User: The target is a DUF3892 family protein: MSKWPDYVITAVRYDGDTIERVRVYEGDGEQLTDRQTRSRTAVMLSLFVQRDYCTAYQDGNGEWRKGADVETVDVDGTTYIRTDGNDIASDDLGELPDF

The starting antibody Fv is: VH: EVQLVQSGAEVKKPGESLKISCKGSGYSSTYDVFGWVRQMPGKGLEWMGLIILQVGETEYSPSFQGQVTISADKSITTAYLQWSSLKASDTAMYYCARSSSPSYFKYDSWGQGTLVTVSS VL: DIVMTQTPLSSPVTLGQPASISCRSSQSFSDSKGDLTLSWLQQRPGQPPRLLIYEVSNRFSGVPDRFSGSGAGTDFTLKISRVEAEDVGVYYCMQTSFESSTFGGGTKVEIK

Backbone model:
């Protein structure tokens, strides 16, 4: 039905191997609205209540294109936030700009 | 029904350390958010921070960042609030509160409170 | 940081009459999924707080139907349709998100 999931991450700030904060838009049917920032903990809890997240990037025309779905992975008892599904002990949202 | 039982009242001197606890019992969900709330004598409620019990992730109010440590032991369903060096201004009632799935946005269970008195 | 402003600070009410408590947020709660929302708590004298209303308007289990919540954006209201003696206490609004919570300053409801 909707082009976008509940939330769309467009930028990320890392602290070492884990997310510090993300820039997020709310998916509203065909549009992205309500730009916010969220901490790592906020994203994790939002995922736990079954909000769907993806990444997005702007193409050469400045249009938003859907990137990858965001998931949690458990590596040796520690939960990480990743888009690739790999069991690597770090967060990784792919190639997103800093903010 | 979830019950939160906090550790007993404390009388301390300035400069001493302290760790108080909040133990949950009863039916529990997959993830629990425990929050700590301060109420100074005659004052309102102040949110101090939270922990996701099962994963150990914390958030602190800017007013309390660096002032206290929040921790947990998930094996006994217990959250902790800790000071390395108490001040007289830490005299207050401290409440823990819990949110669990499916809604982590409400603190639907509250502990009885732990009164901490720091001699001035 | 979100600031929550409650009015009035004190609400003396005749038994059986309505009370209305207002809470204003410094920032709009525009998130349509509910990841940023508002709750109301009651603290009776000498007791810990208890949840009355969550997600703006939902009554928590065991809360009498004389309590109702409403609002949107920056303005929220708790109403007690007919105040009873057991309703004496301090009422707090609370903004809640996954990374922070902020309380209003409280409203004391008392019988006059």
């Amino acid at each position: 039905m909707s082009k976008w999931p509940d939330y769309v991450i467009t930028a990320v700030r890392y602290d070492g191997d884990t997310i510090e904060r993300v820039r997020v838009y709310e998916g509203d049917g065909e549009q992205l609205t309500d730009r916010q920032t969220r901490s790592r903990t906020a994203v994790m809890l939002s995922l736990f209540v079954q909000r769907d997240y993806c990444t997005a990037y702007q193409d050469g025309n400045g249009e938003w294109r859907k990137g990858a779905d965001v998931e949690t992975v458990d590596v040796d008892g520690t939960t990480y936030i990743r888009t690739d599904g790999n069991d690597i002990a770090s967060d990784d949202l792919g190639e997103l700009p800093d903010f | 029904e979830v019950q939160l039982v906090q550790s007993g009242a404390e009388v301390k001197k300035p400069g001493e350390s302290l760790k108080i606890s909040c133990k949950g019992s009863g039916y529990s969900s997959t993830y629990d958010v425990f929050g700590w709330v301060r109420q100074m004598p005659g004052k309102g409620l102040e949110w101090m921070g939270l922990i996701i019990l099962q994963v150990g992730e914390t958030e602190y109010s800017p007013s309390f960042q660096g002032q206290v440590t929040i921790s947990a032991d998930k094996s006994i369903t217990t959250a902790y609030l800790q000071w390395s060096s108490l001040k007289a201004s830490d005299t207050a009632m401290y409440y823990c509160a819990r949110s669990s799935s499916p809604s982590y946005f409400k603190y639907d269970s509250w502990g009885q409170g732990t009164l901490v008195t720091v001699s001035s | 940081d979100i600031v929550m402003t409650q009015t009035p600070l004190s609400s003396p009410v005749t038994l059986g009459q309505p009370a209305s408590i207002s809470c204003r947020s410094s920032q709009s709660f525009s998130d349509s999924k509910g990841d940023l929302t508002l709750s109301w708590l009651q603290q009776r004298p000498g007791q810990p707080p208890r949840l009355l209303i969550y997600e703006v308007s939902n009554r928590f289990s065991g809360v009498p139907d004389r309590f109702s919540g409403s609002g949107a954006g920056t303005d929220f209201t708790l109403k007690i349709s007919r105040v009873e003696a057991e309703d004496v206490g301090v009422y707090y609004c609370m903004q809640t998100s996954f990374e922070s919570s902020t309380f209003g300053g409280g409203t004391k409801v008392e019988i006059k």

Reply: All structures and binding effects here are a prediction model's estimates, presumably reasonable but never measured.

User: Numbering each chain sequentially, with target residues unprefixed, what does VH Glu57His do in the first round?

Reply: It ranks far worse than the start. In CDR-H2, the glutamate forms a salt bridge with target Arg40 and rests against Met44. Histidine trades both for contact with Thr41, and the hydrogen bond from VH Glu59 to Ser39 also goes. A polar link to Arg40 probably matters.

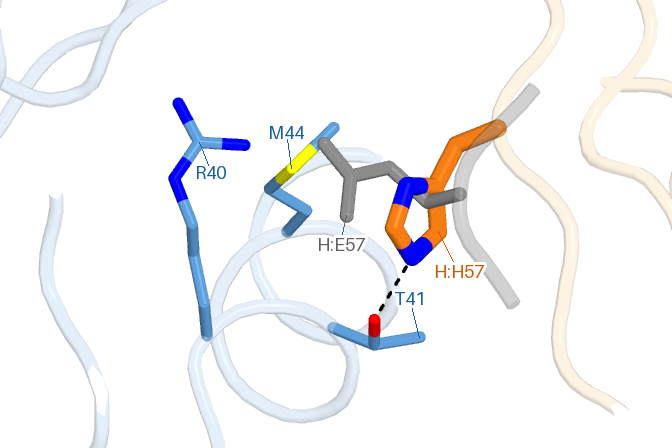
VH Glu57His, with the old side chain gray, the new one orange and target Arg40, Thr41 and Met44 blue. In every panel, a dashed line is a polar contact in that particular model; a bond that most other predictions lack is treated as absent in the text.

User: What about VH Leu50Asn and Val55Leu with VL Gly34Leu and Asp35Gly?

Reply: This is a far poorer predicted binder, with no reliable placement on the target. Three of the original residues only graze it, but VL Asp35 pairs with Arg38 and Arg51 and hydrogen-bonds to Tyr7 and Ser46. Its loss is a plausible cause, though not an isolated one.

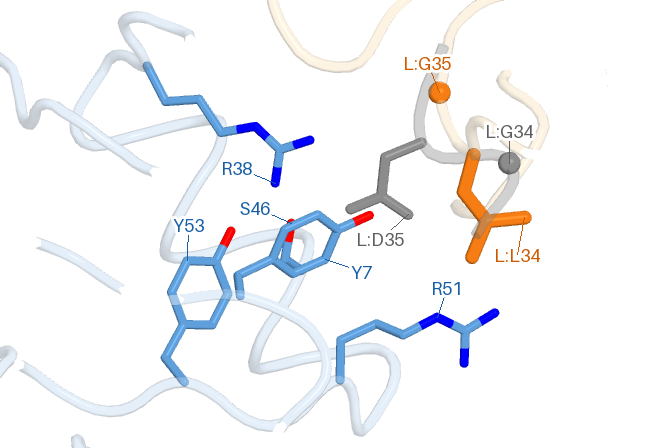
VL Asp35Gly and Gly34Leu near target Tyr7, Arg38, Ser46 and Arg51.

User: And VL Ser32Tyr?

Reply: It ranks far worse. The CDR-L1 serine hydrogen-bonds to Glu26, whereas tyrosine leaves the binding arrangement uncertain. The ring may be too bulky here.

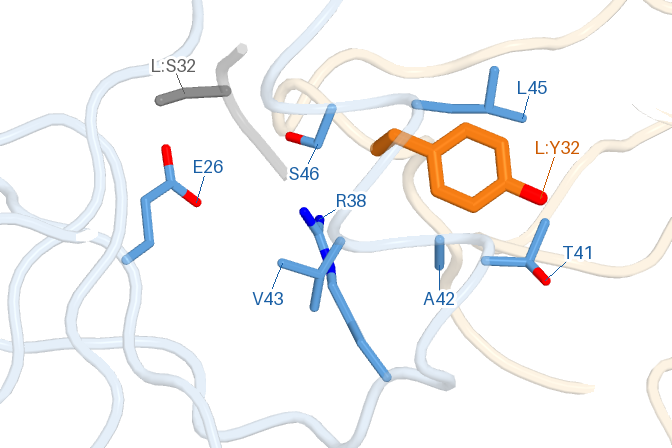
VL Ser32Tyr laid onto the earlier pose, with target residues including Glu26 and Arg38.

User: How does VL Glu99Arg fare?

Reply: Predicted binding is far poorer, and no trustworthy pose emerges. The CDR-L3 glutamate forms a salt bridge with Arg21 and hydrogen-bonds to Ser39. Reversing its charge likely turns attraction into repulsion.

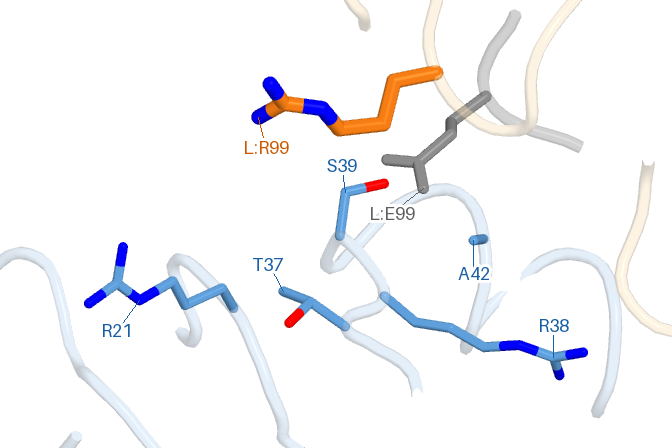
VL Glu99Arg near target Arg21, Arg38 and Ser39.

User: What if VH Glu59Met comes with VL Ser32Arg and Glu99Trp?

Reply: The combination ranks far worse and cannot be placed with confidence. Both glutamates hydrogen-bond to Ser39, and their largely hydrophobic replacements probably suit that polar spot badly, though the individual effects are unresolved.

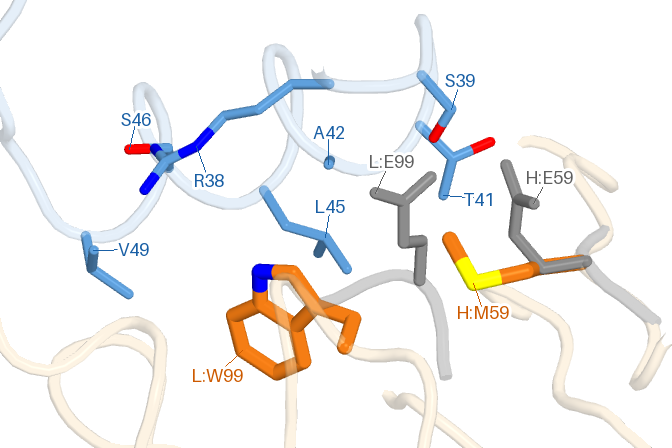
VL Glu99Trp and VH Glu59Met laid onto the earlier pose, near target Ser39, Thr41 and Ala42.

User: Does VL Ser30Gly change anything?

Reply: It ranks about the same, so the start remains the working design. Either residue merely brushes target Glu26 and Asp34, suggesting that the serine contributes little.

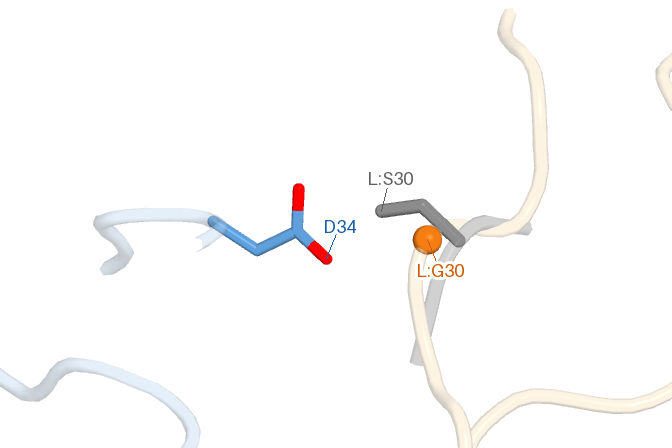
VL Ser30Gly beside target Asp34.

User: What about VH Val55Ala?

Reply: It ranks better and becomes the working design. Valine lightly touches Met44 and Thr79, and alanine lightly touches Met44 and Phe48. Elsewhere, VH Ile52 gains packing against Met44 and Phe48, and VH Thr30 reaches Phe48, although VH Tyr104 loses its packing against Val49. The smaller side chain may let CDR-H2 settle against this hydrophobic helix face.

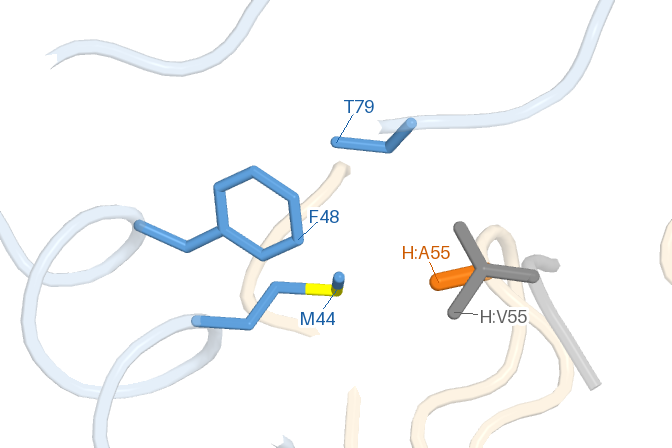
VH Val55Ala near target Met44, Phe48 and Thr79.

User: Next, VH Glu57Leu with VL Ser32Arg and Asp35Gln?

Reply: They rank far worse than the working design, and the pose shifts. VL Arg32 gains a salt bridge with Asp28, but VH Leu57 only rests against Arg40, and VL Gln35 makes no lasting contact. Losing the charge pairs with Arg40, Arg38 and Arg51 at these positions may outweigh the gain.

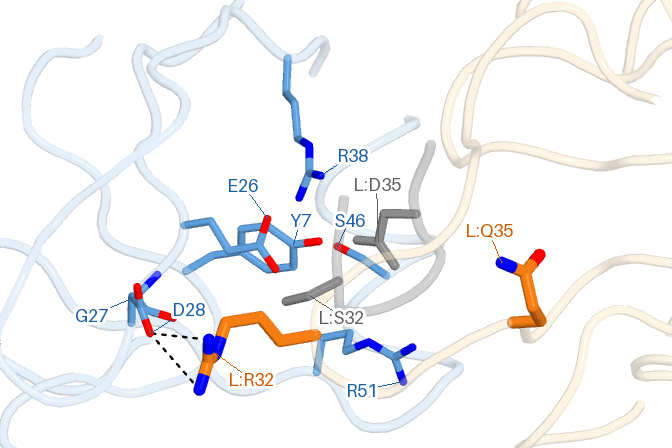
VL Ser32Arg and Asp35Gln near target Glu26, Asp28, Arg38 and Arg51.

User: And VH Ser103Ala with VL Ser30Asp, Asp31Ser and Phe98Gln?

Reply: That makes a far poorer predicted binder. VL Phe98 covers Ala42, Leu45, Ser46 and Val49, while glutamine reaches only the first two. The salt bridge from VL Asp31 to Arg38 disappears, as does the backbone hydrogen bond from VH Ser103 to Arg51. Any of these losses could contribute.

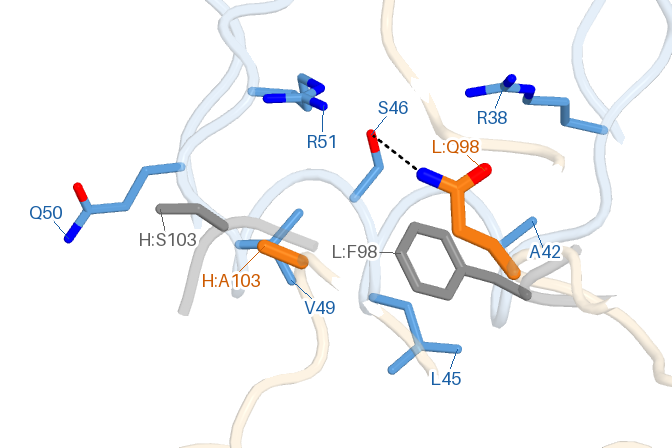
VL Phe98Gln and VH Ser103Ala near target Ala42, Leu45, Val49 and Arg51.

User: What does VH Ser101Asn do?

Reply: It ranks worse. This CDR-H3 serine skims Val49, and asparagine has no stable contact, a difference too small to explain the result.

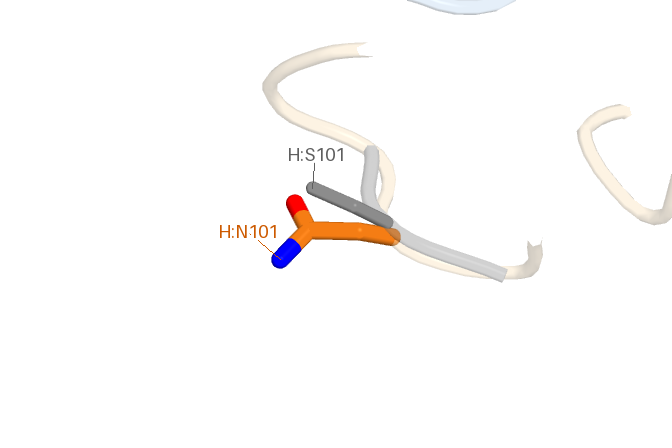
VH Ser101Asn, with no target residue close enough to draw.

User: How about VH Pro102Tyr with VL Ser32Pro, Lys33Arg and Leu36Thr?

Reply: Predicted binding is poorer. VH Tyr102 meets Gln50, and VL Arg33 pairs with Asp6 and Asp52. However, Glu26 loses its polar bonds to VL Ser32 and Lys33, and the new arginine sits near positively charged Arg51, which may offset those gains. VL position 36 stays off the target.

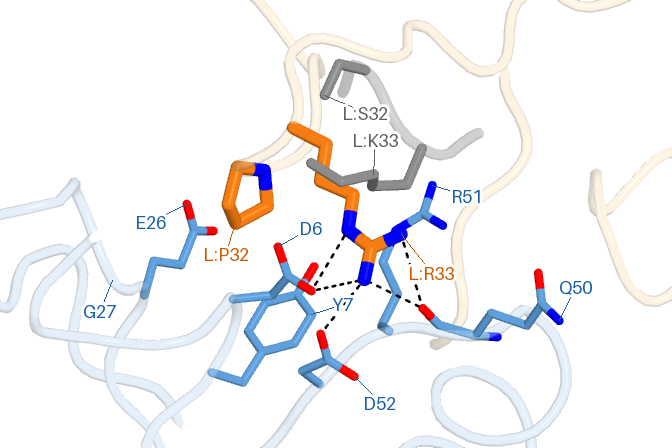
VL Lys33Arg and Ser32Pro, with the old binder laid onto the new pose, near target Asp6, Glu26, Arg51 and Asp52.

User: What happens with VH Glu57Ile plus VL Asp35Glu and Phe98Ile?

Reply: This round ranks far worse. VL Glu35 preserves the aspartate's polar bonds, but VH Ile57 gives up Arg40 and Met44, and VL Ile98 misses Val49. The isoleucines therefore seem the likelier causes.

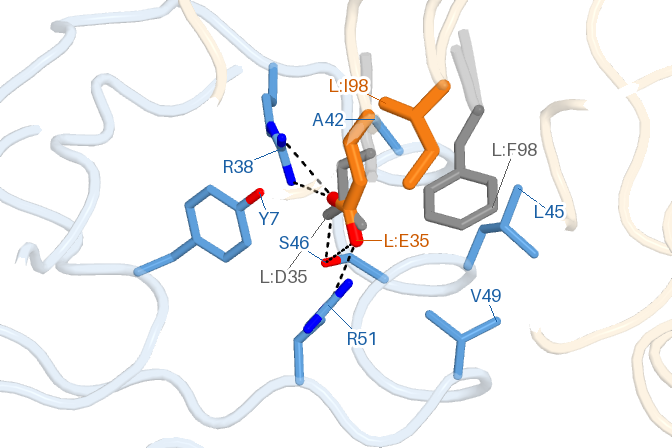
VL Asp35Glu and Phe98Ile near target Tyr7, Arg38, Val49 and Arg51.

User: And VH Thr30Tyr and Glu59Ile with VL Asp35Tyr?

Reply: The result is a poorer predicted binder. VH Tyr30 hardly reaches Phe48, VH Ile59 loses the hydrogen bonds to Ser39 and Thr41, and VL Tyr35 exchanges salt bridges for packing against Arg38 and Ala42. Bulk apparently substitutes poorly for these polar bonds.

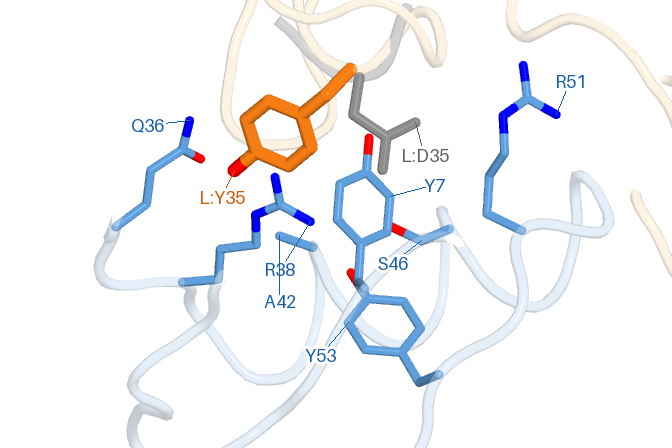
VL Asp35Tyr near target Tyr7, Arg38, Ala42 and Arg51.

User: What about VH Asp32Gly?

Reply: It ranks worse. Neither residue holds a target contact, but VH Thr30 loses its packing against Phe48. Glycine may act indirectly by loosening CDR-H1.

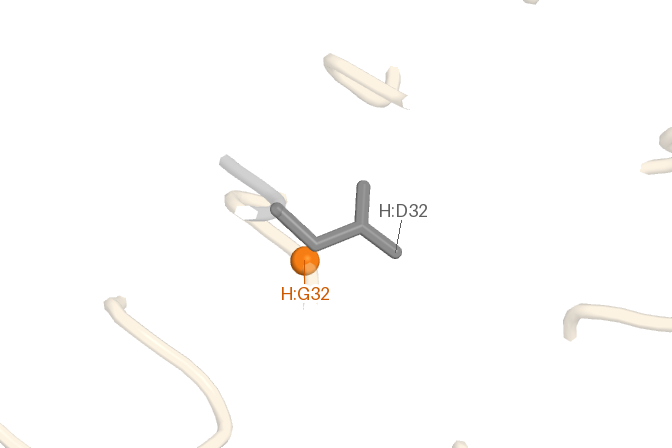
VH Asp32Gly, with no target residue within drawing range.

User: How do VH Glu57Ser and Pro102Arg fare with VL Ser32Val and Phe98Tyr?

Reply: Together they give a better predicted binder, the new working design. VH Ser57 keeps a polar link to Arg40, now a hydrogen bond. Where proline only grazed the target, VH Arg102 hydrogen-bonds to the Phe48 backbone and, through its own backbone, to Gln50. VL Val32 nestles against Asp6, Tyr7 and Glu26, while VL Tyr98 retains the ring's helix contacts and adds Arg38. No single mutation can take the credit.

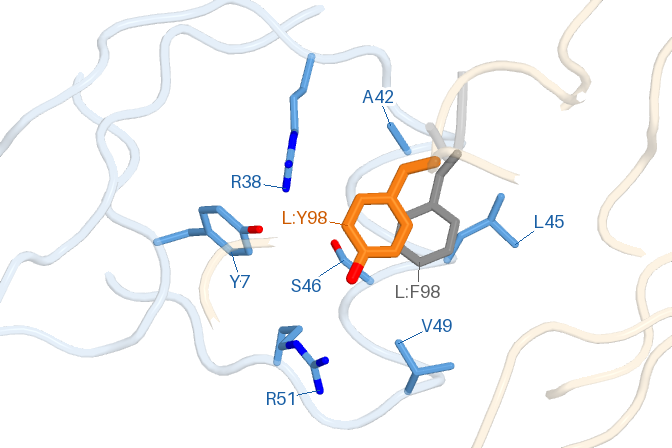
VL Phe98Tyr near target Arg38, Ala42, Leu45, Ser46 and Val49.

User: What about VH Gln54Asn, Tyr104Phe and Phe105Tyr?

Reply: They rank better, and all three join the working design. VH Tyr104 by now only brushes Val49, whereas phenylalanine packs against Leu45 and Val49, plausibly suiting this hydrophobic patch without the hydroxyl. VH Asn54 keeps the backbone hydrogen bond to Thr79, and VH position 105 remains peripheral, though either could contribute.

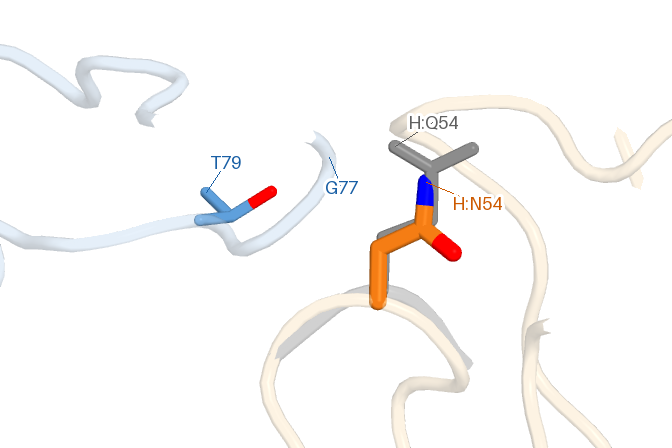
VH Gln54Asn near target Gly77 and Thr79.

User: And VH Tyr31Lys with VL Val32Pro and Tyr98Phe?

Reply: That set ranks worse. VH Lys31 swaps aromatic packing against Phe48 for a salt bridge with Asp74, and VH Arg102 also loses hold of Phe48. VL position 32 moves from Val49 to Tyr7 and Glu26, while VL Phe98 keeps the tyrosine's contacts. The disturbance around Phe48 may be responsible.

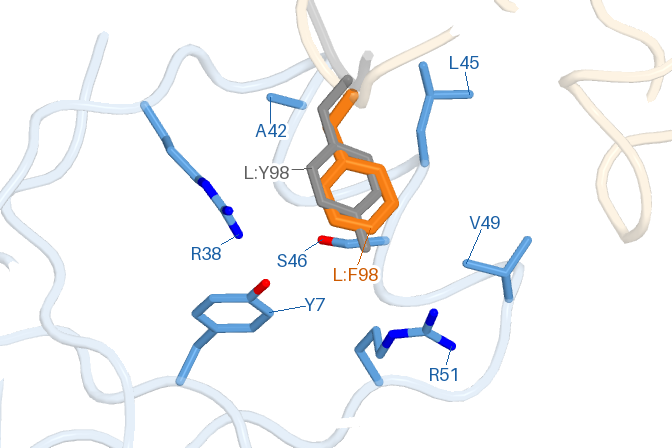
VL Tyr98Phe near target Arg38, Ala42, Leu45, Ser46 and Val49.

User: Which design is best overall, and what does this target want?

Reply: The best carries VH Gln54Asn, Val55Ala, Glu57Ser, Pro102Arg, Tyr104Phe and Phe105Tyr, plus VL Ser32Val and Phe98Tyr. It ranks far better than the start, with a confidently modelled interface: VH: EVQLVQSGAEVKKPGESLKISCKGSGYSSTYDVFGWVRQMPGKGLEWMGLIILNAGSTEYSPSFQGQVTISADKSITTAYLQWSSLKASDTAMYYCARSSSRSFYKYDSWGQGTLVTVSS VL: DIVMTQTPLSSPVTLGQPASISCRSSQSFSDVKGDLTLSWLQQRPGQPPRLLIYEVSNRFSGVPDRFSGSGAGTDFTLKISRVEAEDVGVYYCMQTSYESSTFGGGTKVEIK

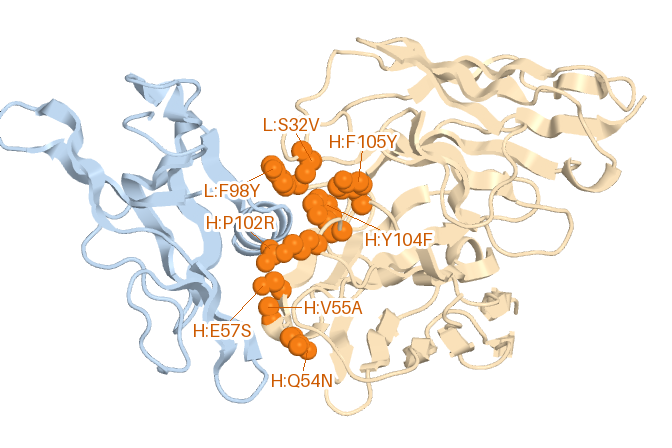
The final complex, with the target pale blue, the binder pale orange and the changed side chains as orange spheres.

The predictions favor hydrophobic cover for the helix face formed by target Met44, Leu45, Phe48 and Val49. It comes from aromatics at VH 31, VH 104 and VL 98, supported by VH Leu50 and Ile52, with VH Arg102 bonding to the Phe48 backbone. Small alanine at VH 55 is the only improvement shown by a lone mutation.

Around that patch they favor polar partners: a hydrogen-bonding side chain at VH 57 for Arg40, glutamates at VH 59 and VL 99 for Ser39 and Arg21, and the VH 54 backbone for Thr79.

They disfavor histidine at VH 57, glycine at VH 32, asparagine at VH 101, tyrosine at VL 32 and arginine at VL 99. Hydrophobic residues at VH 57 or 59, nonaromatic ones at VL 98 and replacements for VL Asp35 also look unfavorable, but appear only in combinations, and that aspartate is not among the final design's main contacts.